# Nanobody variants against a putative acetyltransferase from Termititenax

The surface covered by this nanobody spanned several strands, a stretch of helix and nearby loops of a putative acetyltransferase from Termititenax, whose sequence here may be a single domain. All structures were predicted and all binding outcomes inferred from them, with nothing measured.

Target sequence: MHKIITINNCTAGRVEYTIAADELQILDVYVQPEYRRQGLAENALRELFGENPRLNNAYLEVRVSNQAALNLYLKLGFTKTGLRKNYYSTPVEDAVLLRKELTRVV

Starting nanobody: QVQLQESGGGLVQPGGSLRLSCAASGSVSDIRVMGWYRQPPGKQREWVATIFRDGSTYYADSVKGRFAISRDNAKNTVYLQMNDLKPEDTAVYYCNASTHYGDSWGQGTQVTVSS

Folding the sequences together gives this model.
């Protein structure tokens, strides 16, 4: 499933995700170079959470070296839940596992 | 590291066609996204087209219906087919590849559309 990131009716990026059994898995977040660092990815993820109020949790993995993405997800309320050794290839790298509990509207 | 080499630019008359090629080498398995950008004379570089690993494609409004981005995975090469070329398409065209570690850019290839 894809959520398109738009600005002024132009495609600026995309979020790739899956939903299974009330759980959201974020697979990839891409923003075009010229639109980066403008909060577009953060806003798109918040919209995705709001559009899916029945979901319990969001999950993702990120390379341990990807500090920019890690900082984004921590800002969004994700917390580290684990580490997978040698999860990525080319080059081999560990993954940080992250989880966000999605708050239901009261 | 990913290295990119563009080719296929040149001089063409309005209404003509060109195909640009972007050959990727190095850590090509790390590439998540490839795209084409262009810098018209005296203007900022602008986005043209993007292709994702799953084959999904996206275009700037100014080129929709005229340009087509494609990929040959066996050759690690991305193409930009440019049809119905107009003088405003005159620019240096750059290939971009995005990985989890950052982006790589090619050197650029000149496209000139002139009578």
């Amino acid at each position: 499933m894809h959520k398109i990131i738009t600005i002024n009716n132009c495609t600026a990026g995309r979020v790739e995700y899956t939903i299974a059994a009330d759980e959201l898995q974020i697979l990839d977040v891409y923003v075009q170079p010229e639109y980066r660092r403008q909060g577009l990815a953060e806003n798109a993820l918040r919209e995705l959470f709001g559009e899916n109020p029945r979901l319990n949790n969001a999950y993702l993995e990120v390379r341990v070296s990807n500090q920019a993405a890690l900082n984004l997800y921590l800002k969004l309320g994700f917390t580290k839940t684990g580490l997978r050794k040698n999860y990525y290839s080319t080059p081999v790298e560990d993954a940080v596992l992250l989880r966000k509990e999605l708050t239901r509207v009261v | 590291q990913v290295q990119l080499q563009e080719s296929g630019g040149g001089l063409v008359q309005p209404g003509g066609s060109l195909r640009l090629s972007c050959a990727a080498s190095g850590s090509v398995s790390d590439i998540r996204v490839m795209g084409w950008y262009r810098q018209p004379p005296g203007k900022q570089r602008e986005w043209v087209a993007t292709i994702f690993r799953d084959g999904s494609t996206y275009y700037a409004d100014s080129v929709k219906g005229r340009f087509a981005i494609s990929r040959d995975n066996a050759k690690n090469t991305v193409y930009l087919q440019m049809n119905d070329l107009k003088p405003e398409d005159t620019a240096v065209y750059y290939c971009n590849a995005s990985t989890h570690y950052g982006d790589s850019w090619g050197q650029g290839t000149q496209v000139t559309v002139s009578s």

Numbering runs sequentially along each chain, without an antibody scheme, and residues belong to the binder unless marked as the target's. A script chose the replacements, and each variant was built on and compared with the best design so far.

Variant 1. With V33->A and S56->E, the binder was predicted to grip the target worse. V33 in CDR1 had rested against target Y30, and S56 in CDR2 had hydrogen-bonded to target R14. Alanine offers an aromatic ring less surface, while glutamate might have suited the arginine, but no reliable pose emerged to show either effect. Both were dropped.

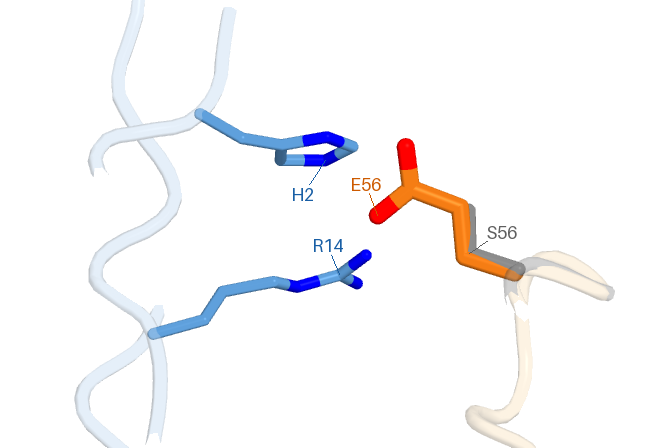
S56->E overlaid on the earlier pose near target H2 and R14, with the old side chain gray, the new one orange and target residues blue. The close-ups each come from a single predicted structure, whose polar contacts are dashed; the text counts only contacts that most of the models share.

Variant 2. In the presence of F52->G and Y101->Q, predicted binding appeared greatly diminished. F52 in CDR2 had lain against target R14 and Y30, while Y101 in CDR3 had hydrogen-bonded to target R63 and E93 and touched target P91. Losing both rings plausibly removed much of the packing. The binder could not be placed with confidence, and neither replacement was kept.

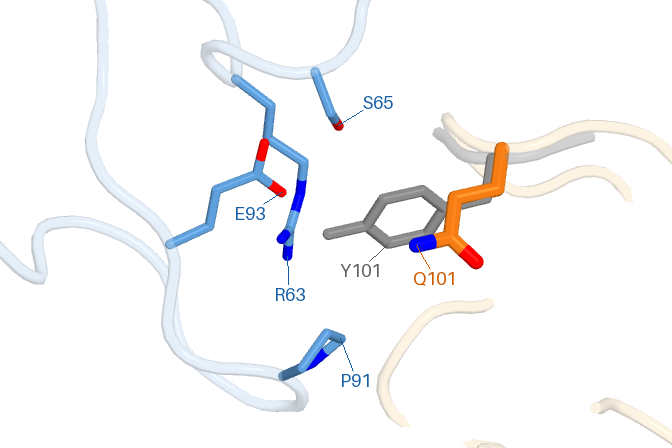
Y101->Q overlaid on the earlier pose near target R63, P91 and E93.

Variant 3. Edited by R32->Y and F52->D, the binder was expected to bind far less strongly. R32 in CDR1 had formed a salt bridge with target D28 and a hydrogen bond to the backbone of target V29. Tyrosine cannot supply that charge, and aspartate is a poor substitute for the ring at 52. The pose was uncertain, and the starting design stood.

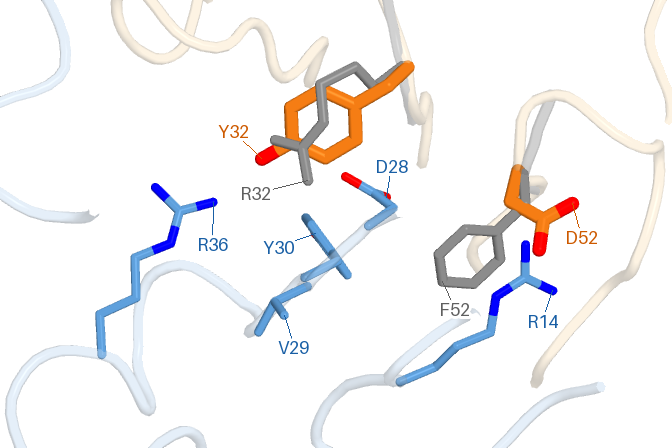
R32->Y and F52->D overlaid on the earlier pose near target R14, D28, V29 and Y30.

Variant 4. With D30->Y and T50->S, the modelled grip was better. In CDR1, D30 had touched target T90, and tyrosine extended that contact to target P91, probably because a flat ring sits well against proline. Position 50 in CDR2 made no lasting contact either way, while Y58 gained packing and a hydrogen bond with target R14. Credit could not be divided, and both replacements were carried forward.

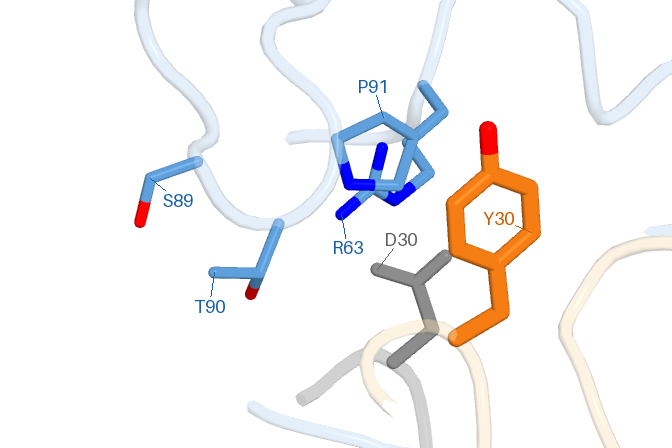
D30->Y near target T90 and P91.

Variant 5. In the presence of S98->I and Y101->H, predicted binding fell sharply. In the best design so far, these CDR3 residues hydrogen-bonded to target R36 and E93, respectively. Isoleucine's side chain cannot form such a bond, and histidine has a shorter reach than tyrosine. No trustworthy pose confirmed either explanation, and the pair was discarded.

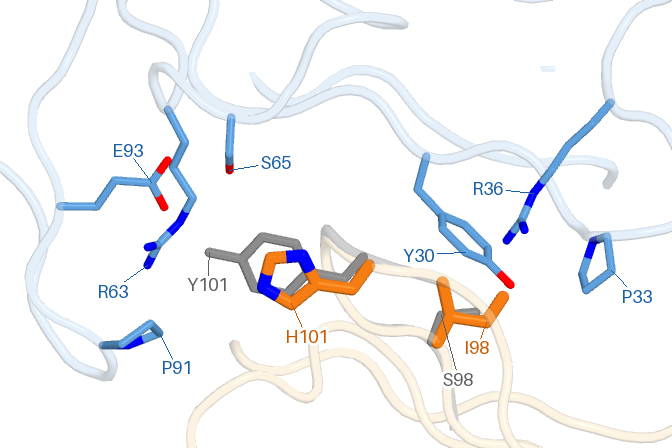
S98->I and Y101->H overlaid on the earlier pose near target Y30, R36, R63 and E93.

Variant 6. Edited by R32->F and Y58->D, the binder was expected to bind much less strongly, and its placement was unreliable. Phenylalanine removed the charge that paired with target D28. In CDR2, aspartate replaced a ring that had covered target I4 and R14, a likely mismatch for the nonpolar isoleucine. Neither was retained.

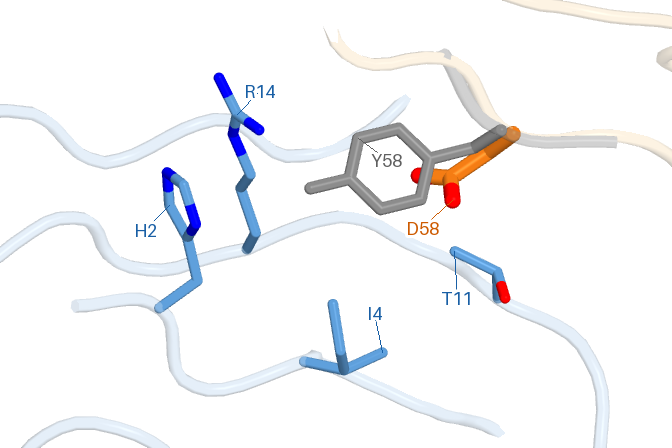
Y58->D near target I4, T11 and R14.

Variant 7. With R53->K and Y101->P, the binder was predicted to grip worse. Position 53 in CDR2 had no stable contact before or after. Proline lost the hydrogen bond to target E93 and found no other partner, and Y58 let go of target R14. Gains elsewhere, including hydrogen bonds from Y30 to the target T90 backbone and from H100 to target N66, apparently did not compensate. The variant was set aside.

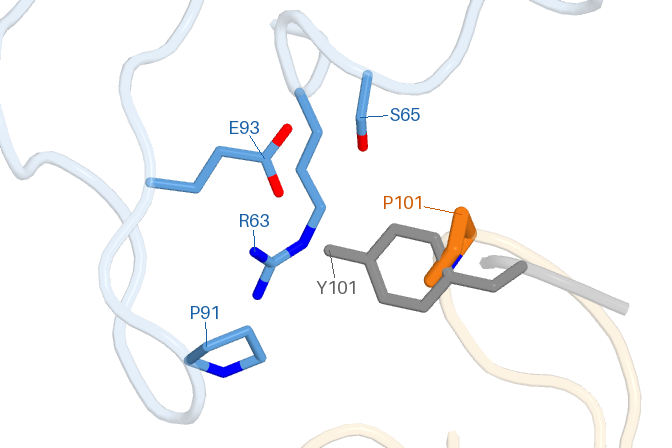
Y101->P near target R63, P91 and E93.

Variant 8. In the presence of Y30->L and Y101->F, predicted binding appeared essentially unaffected. Leucine kept the contact with target P91 but lost target T90. Phenylalanine gave up the hydrogen bond to target E93 and lay against target R63 instead, suggesting that the hydroxyl was dispensable when a large ring remained. The best design so far kept both tyrosines.

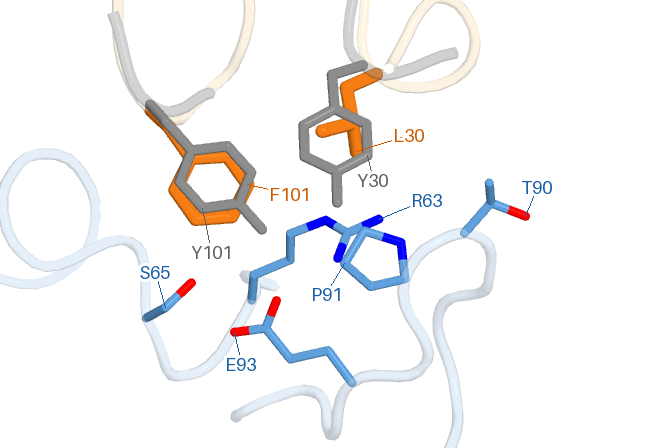
Y30->L and Y101->F near target R63, T90, P91 and E93.

Variant 9. Edited by F52->V and D103->S, the binder was expected to bind far less strongly. Valine has less surface than F52 had offered target R14 and Y30, and serine cannot replace the salt bridge from D103 in CDR3 to target R36. Either loss could account for the lack of a dependable pose. Both were dropped.

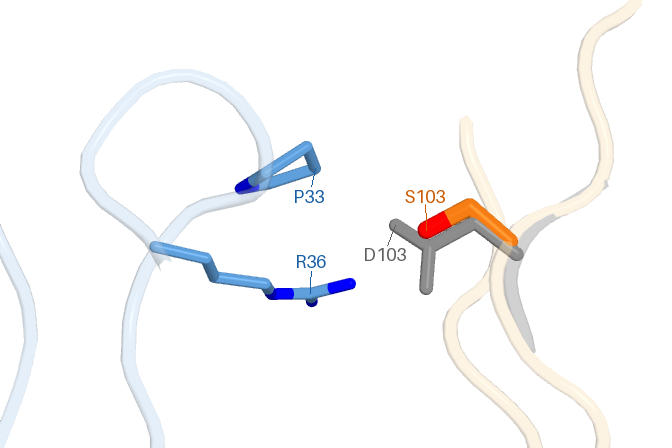
D103->S overlaid on the earlier pose near target P33 and R36.

Variant 10. With Y30->D and V33->A, the predicted grip was far worse, and no pose was convincing. The replacements took away the ring beside target T90 and P91 and trimmed the side chain against target Y30. Because the starting design had held a pose with D30, suspicion fell on A33, shared with variant 1, though it was never tested alone. Neither was kept.

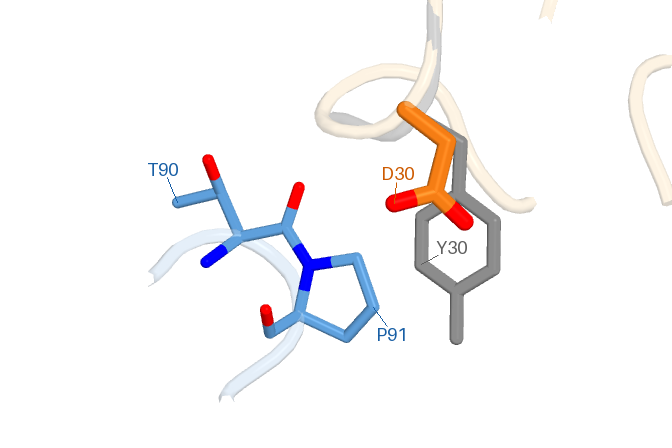
Y30->D overlaid on the earlier pose near target T90 and P91.

Variant 11. In the presence of Y30->K and F52->Y, predicted binding appeared much diminished. Lysine put a flexible, charged chain where a ring had met target T90 and P91, and tyrosine added a hydroxyl to the ring against target R14 and Y30. Without a reliable pose the cause stayed unclear, and the pair was discarded.

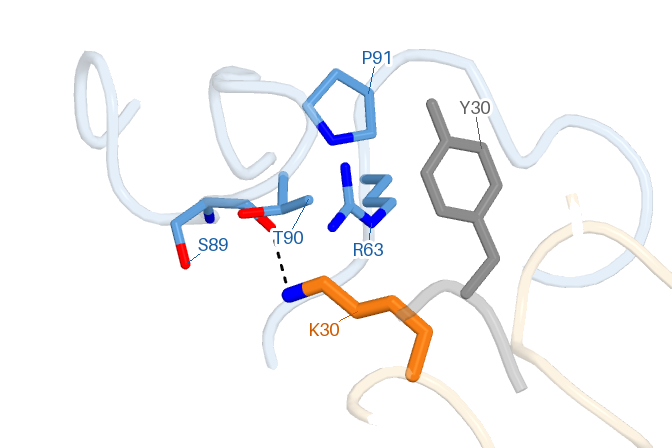
Y30->K near target T90 and P91.

Variant 12. Edited by F52->Y and D103->Y, the binder was expected to bind far less strongly and again could not be placed securely. Tyrosine at 103 removed the charge facing target R36. The recurrence of Y52 hinted that its site had little room for a hydroxyl, but the lost salt bridge could explain this result equally well. Neither was retained.

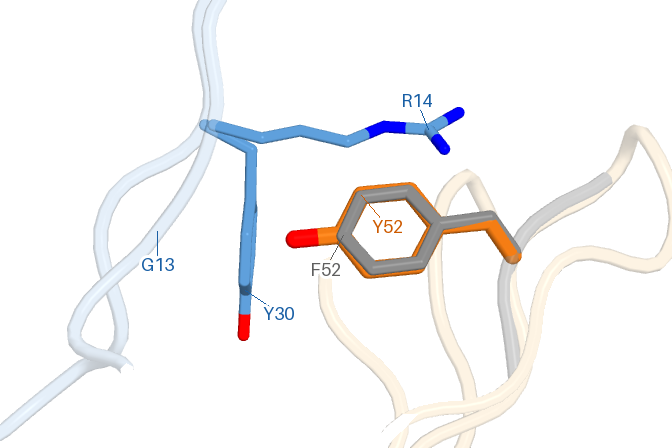
F52->Y overlaid on the earlier pose near target G13, R14 and Y30.

Variant 13. With S29->E and Y58->W, the modelled grip was worse. Position 29 in CDR1 touched target T90 with either side chain. Tryptophan lay against target T11, G13 and R14 but lost target I4 and the hydrogen bond to target R14, while framework W47 lost target C10 and T11. The larger ring may have disturbed the local fit, and the variant was set aside.

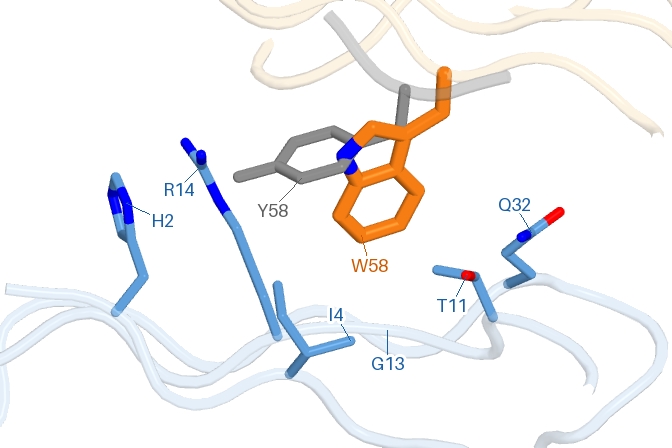
Y58->W near target I4, T11, G13 and R14.

Variant 14. In the presence of N96->M and D103->W, predicted binding dropped steeply. N96 in CDR3 had only grazed target P33, whereas D103 had paired with target R36. Both replacements brought nonpolar bulk, and the missing charge was a plausible cause, although the pose was too uncertain to tell. Both were dropped.

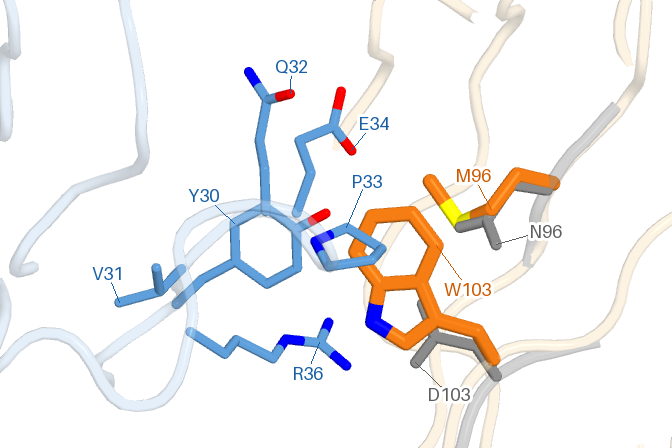
N96->M and D103->W overlaid on the earlier pose near target P33, E34 and R36.

Variant 15. Edited by M34->T and S56->M, the binder was expected to bind more strongly. Position 34 in CDR1 made no persistent contact in either form. Methionine traded serine's hydrogen bond to target R14 for a light touch on target H2 and R14, and Y58 gained contact with target T11. These small shifts did not clearly explain the gain. Both replacements were carried forward.

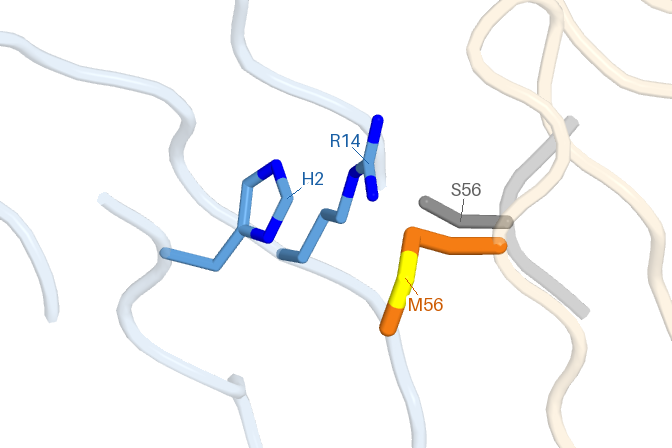
S56->M near target H2 and R14.

Variant 16. With Y58->L and S98->N, the binder was predicted to grip better. Leucine kept target I4 but released target T11 and R14, while M56 settled against target H2 and R14. Asparagine stayed against target Y30 without serine's hydrogen bond to target R36. Framework Y37 gained target P33, and W47 lost target C10. A closer nonpolar fit may have outweighed the lost hydrogen bonds, and both replacements were kept.

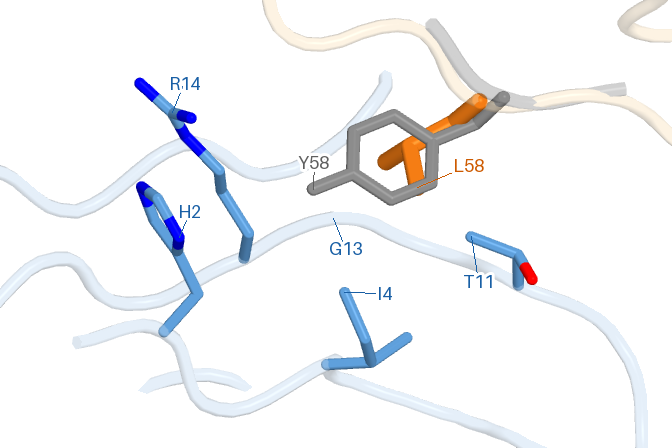
Y58->L near target I4, T11 and R14.

Variant 17. In the presence of Y30->F and R32->Y, predicted binding appeared greatly diminished. Phenylalanine preserved the packing on target T90 and P91, and Y101 gained contact with target R63. Y32, however, lost the bonds to target D28 and V29 and made no lasting contact, which made it the likelier cause. Neither was kept.

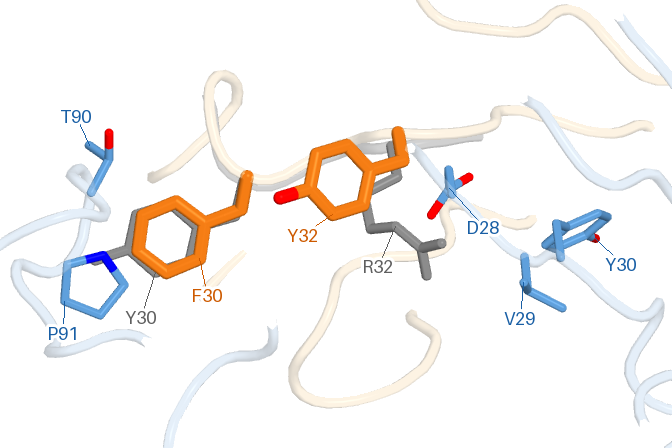
Y30->F and R32->Y near target D28, V29, T90 and P91.

The best design overall was variant 16, carrying D30->Y, M34->T, T50->S, S56->M, Y58->L and S98->N. It was predicted to bind far better than the starting design, with moderate confidence in its interface.

Final nanobody: QVQLQESGGGLVQPGGSLRLSCAASGSVSYIRVTGWYRQPPGKQREWVASIFRDGMTLYADSVKGRFAISRDNAKNTVYLQMNDLKPEDTAVYYCNANTHYGDSWGQGTQVTVSS

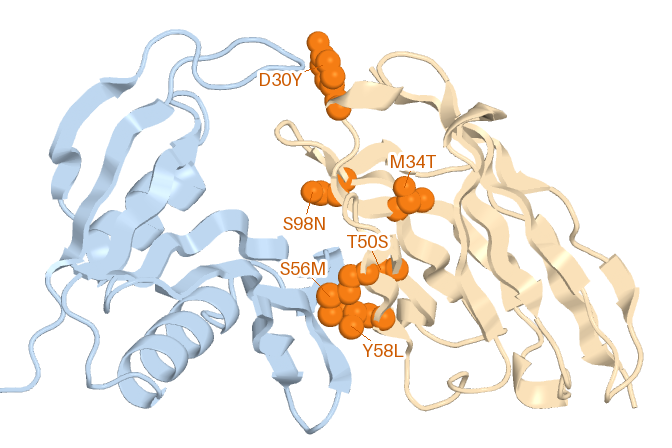
The whole final complex, with the target pale blue, the binder pale orange and side chains that differ from the start as orange spheres.

The predictions favored a binder with R32 facing target D28 and V29, D103 facing target R36, and F52 and V33 against target Y30, with F52 also covering target R14. Every variant that altered one of these fared worse, though always alongside another replacement. D54 paired with target R14 but also sat near the like charge of target E16. It was never varied, nor were framework Y37, W47 and W105, which met target Q32 to E34.

Around these positions, the predictions favored tyrosine or leucine at 30 against target P91, tyrosine or phenylalanine at 101 near target R63, methionine at 56 against target H2 and R14, leucine at 58 against target I4, and a small polar residue at 98. They argued against removing the charge at 32 or 103, shrinking 33, changing 52 even to tyrosine, or placing aspartate or tryptophan at 58.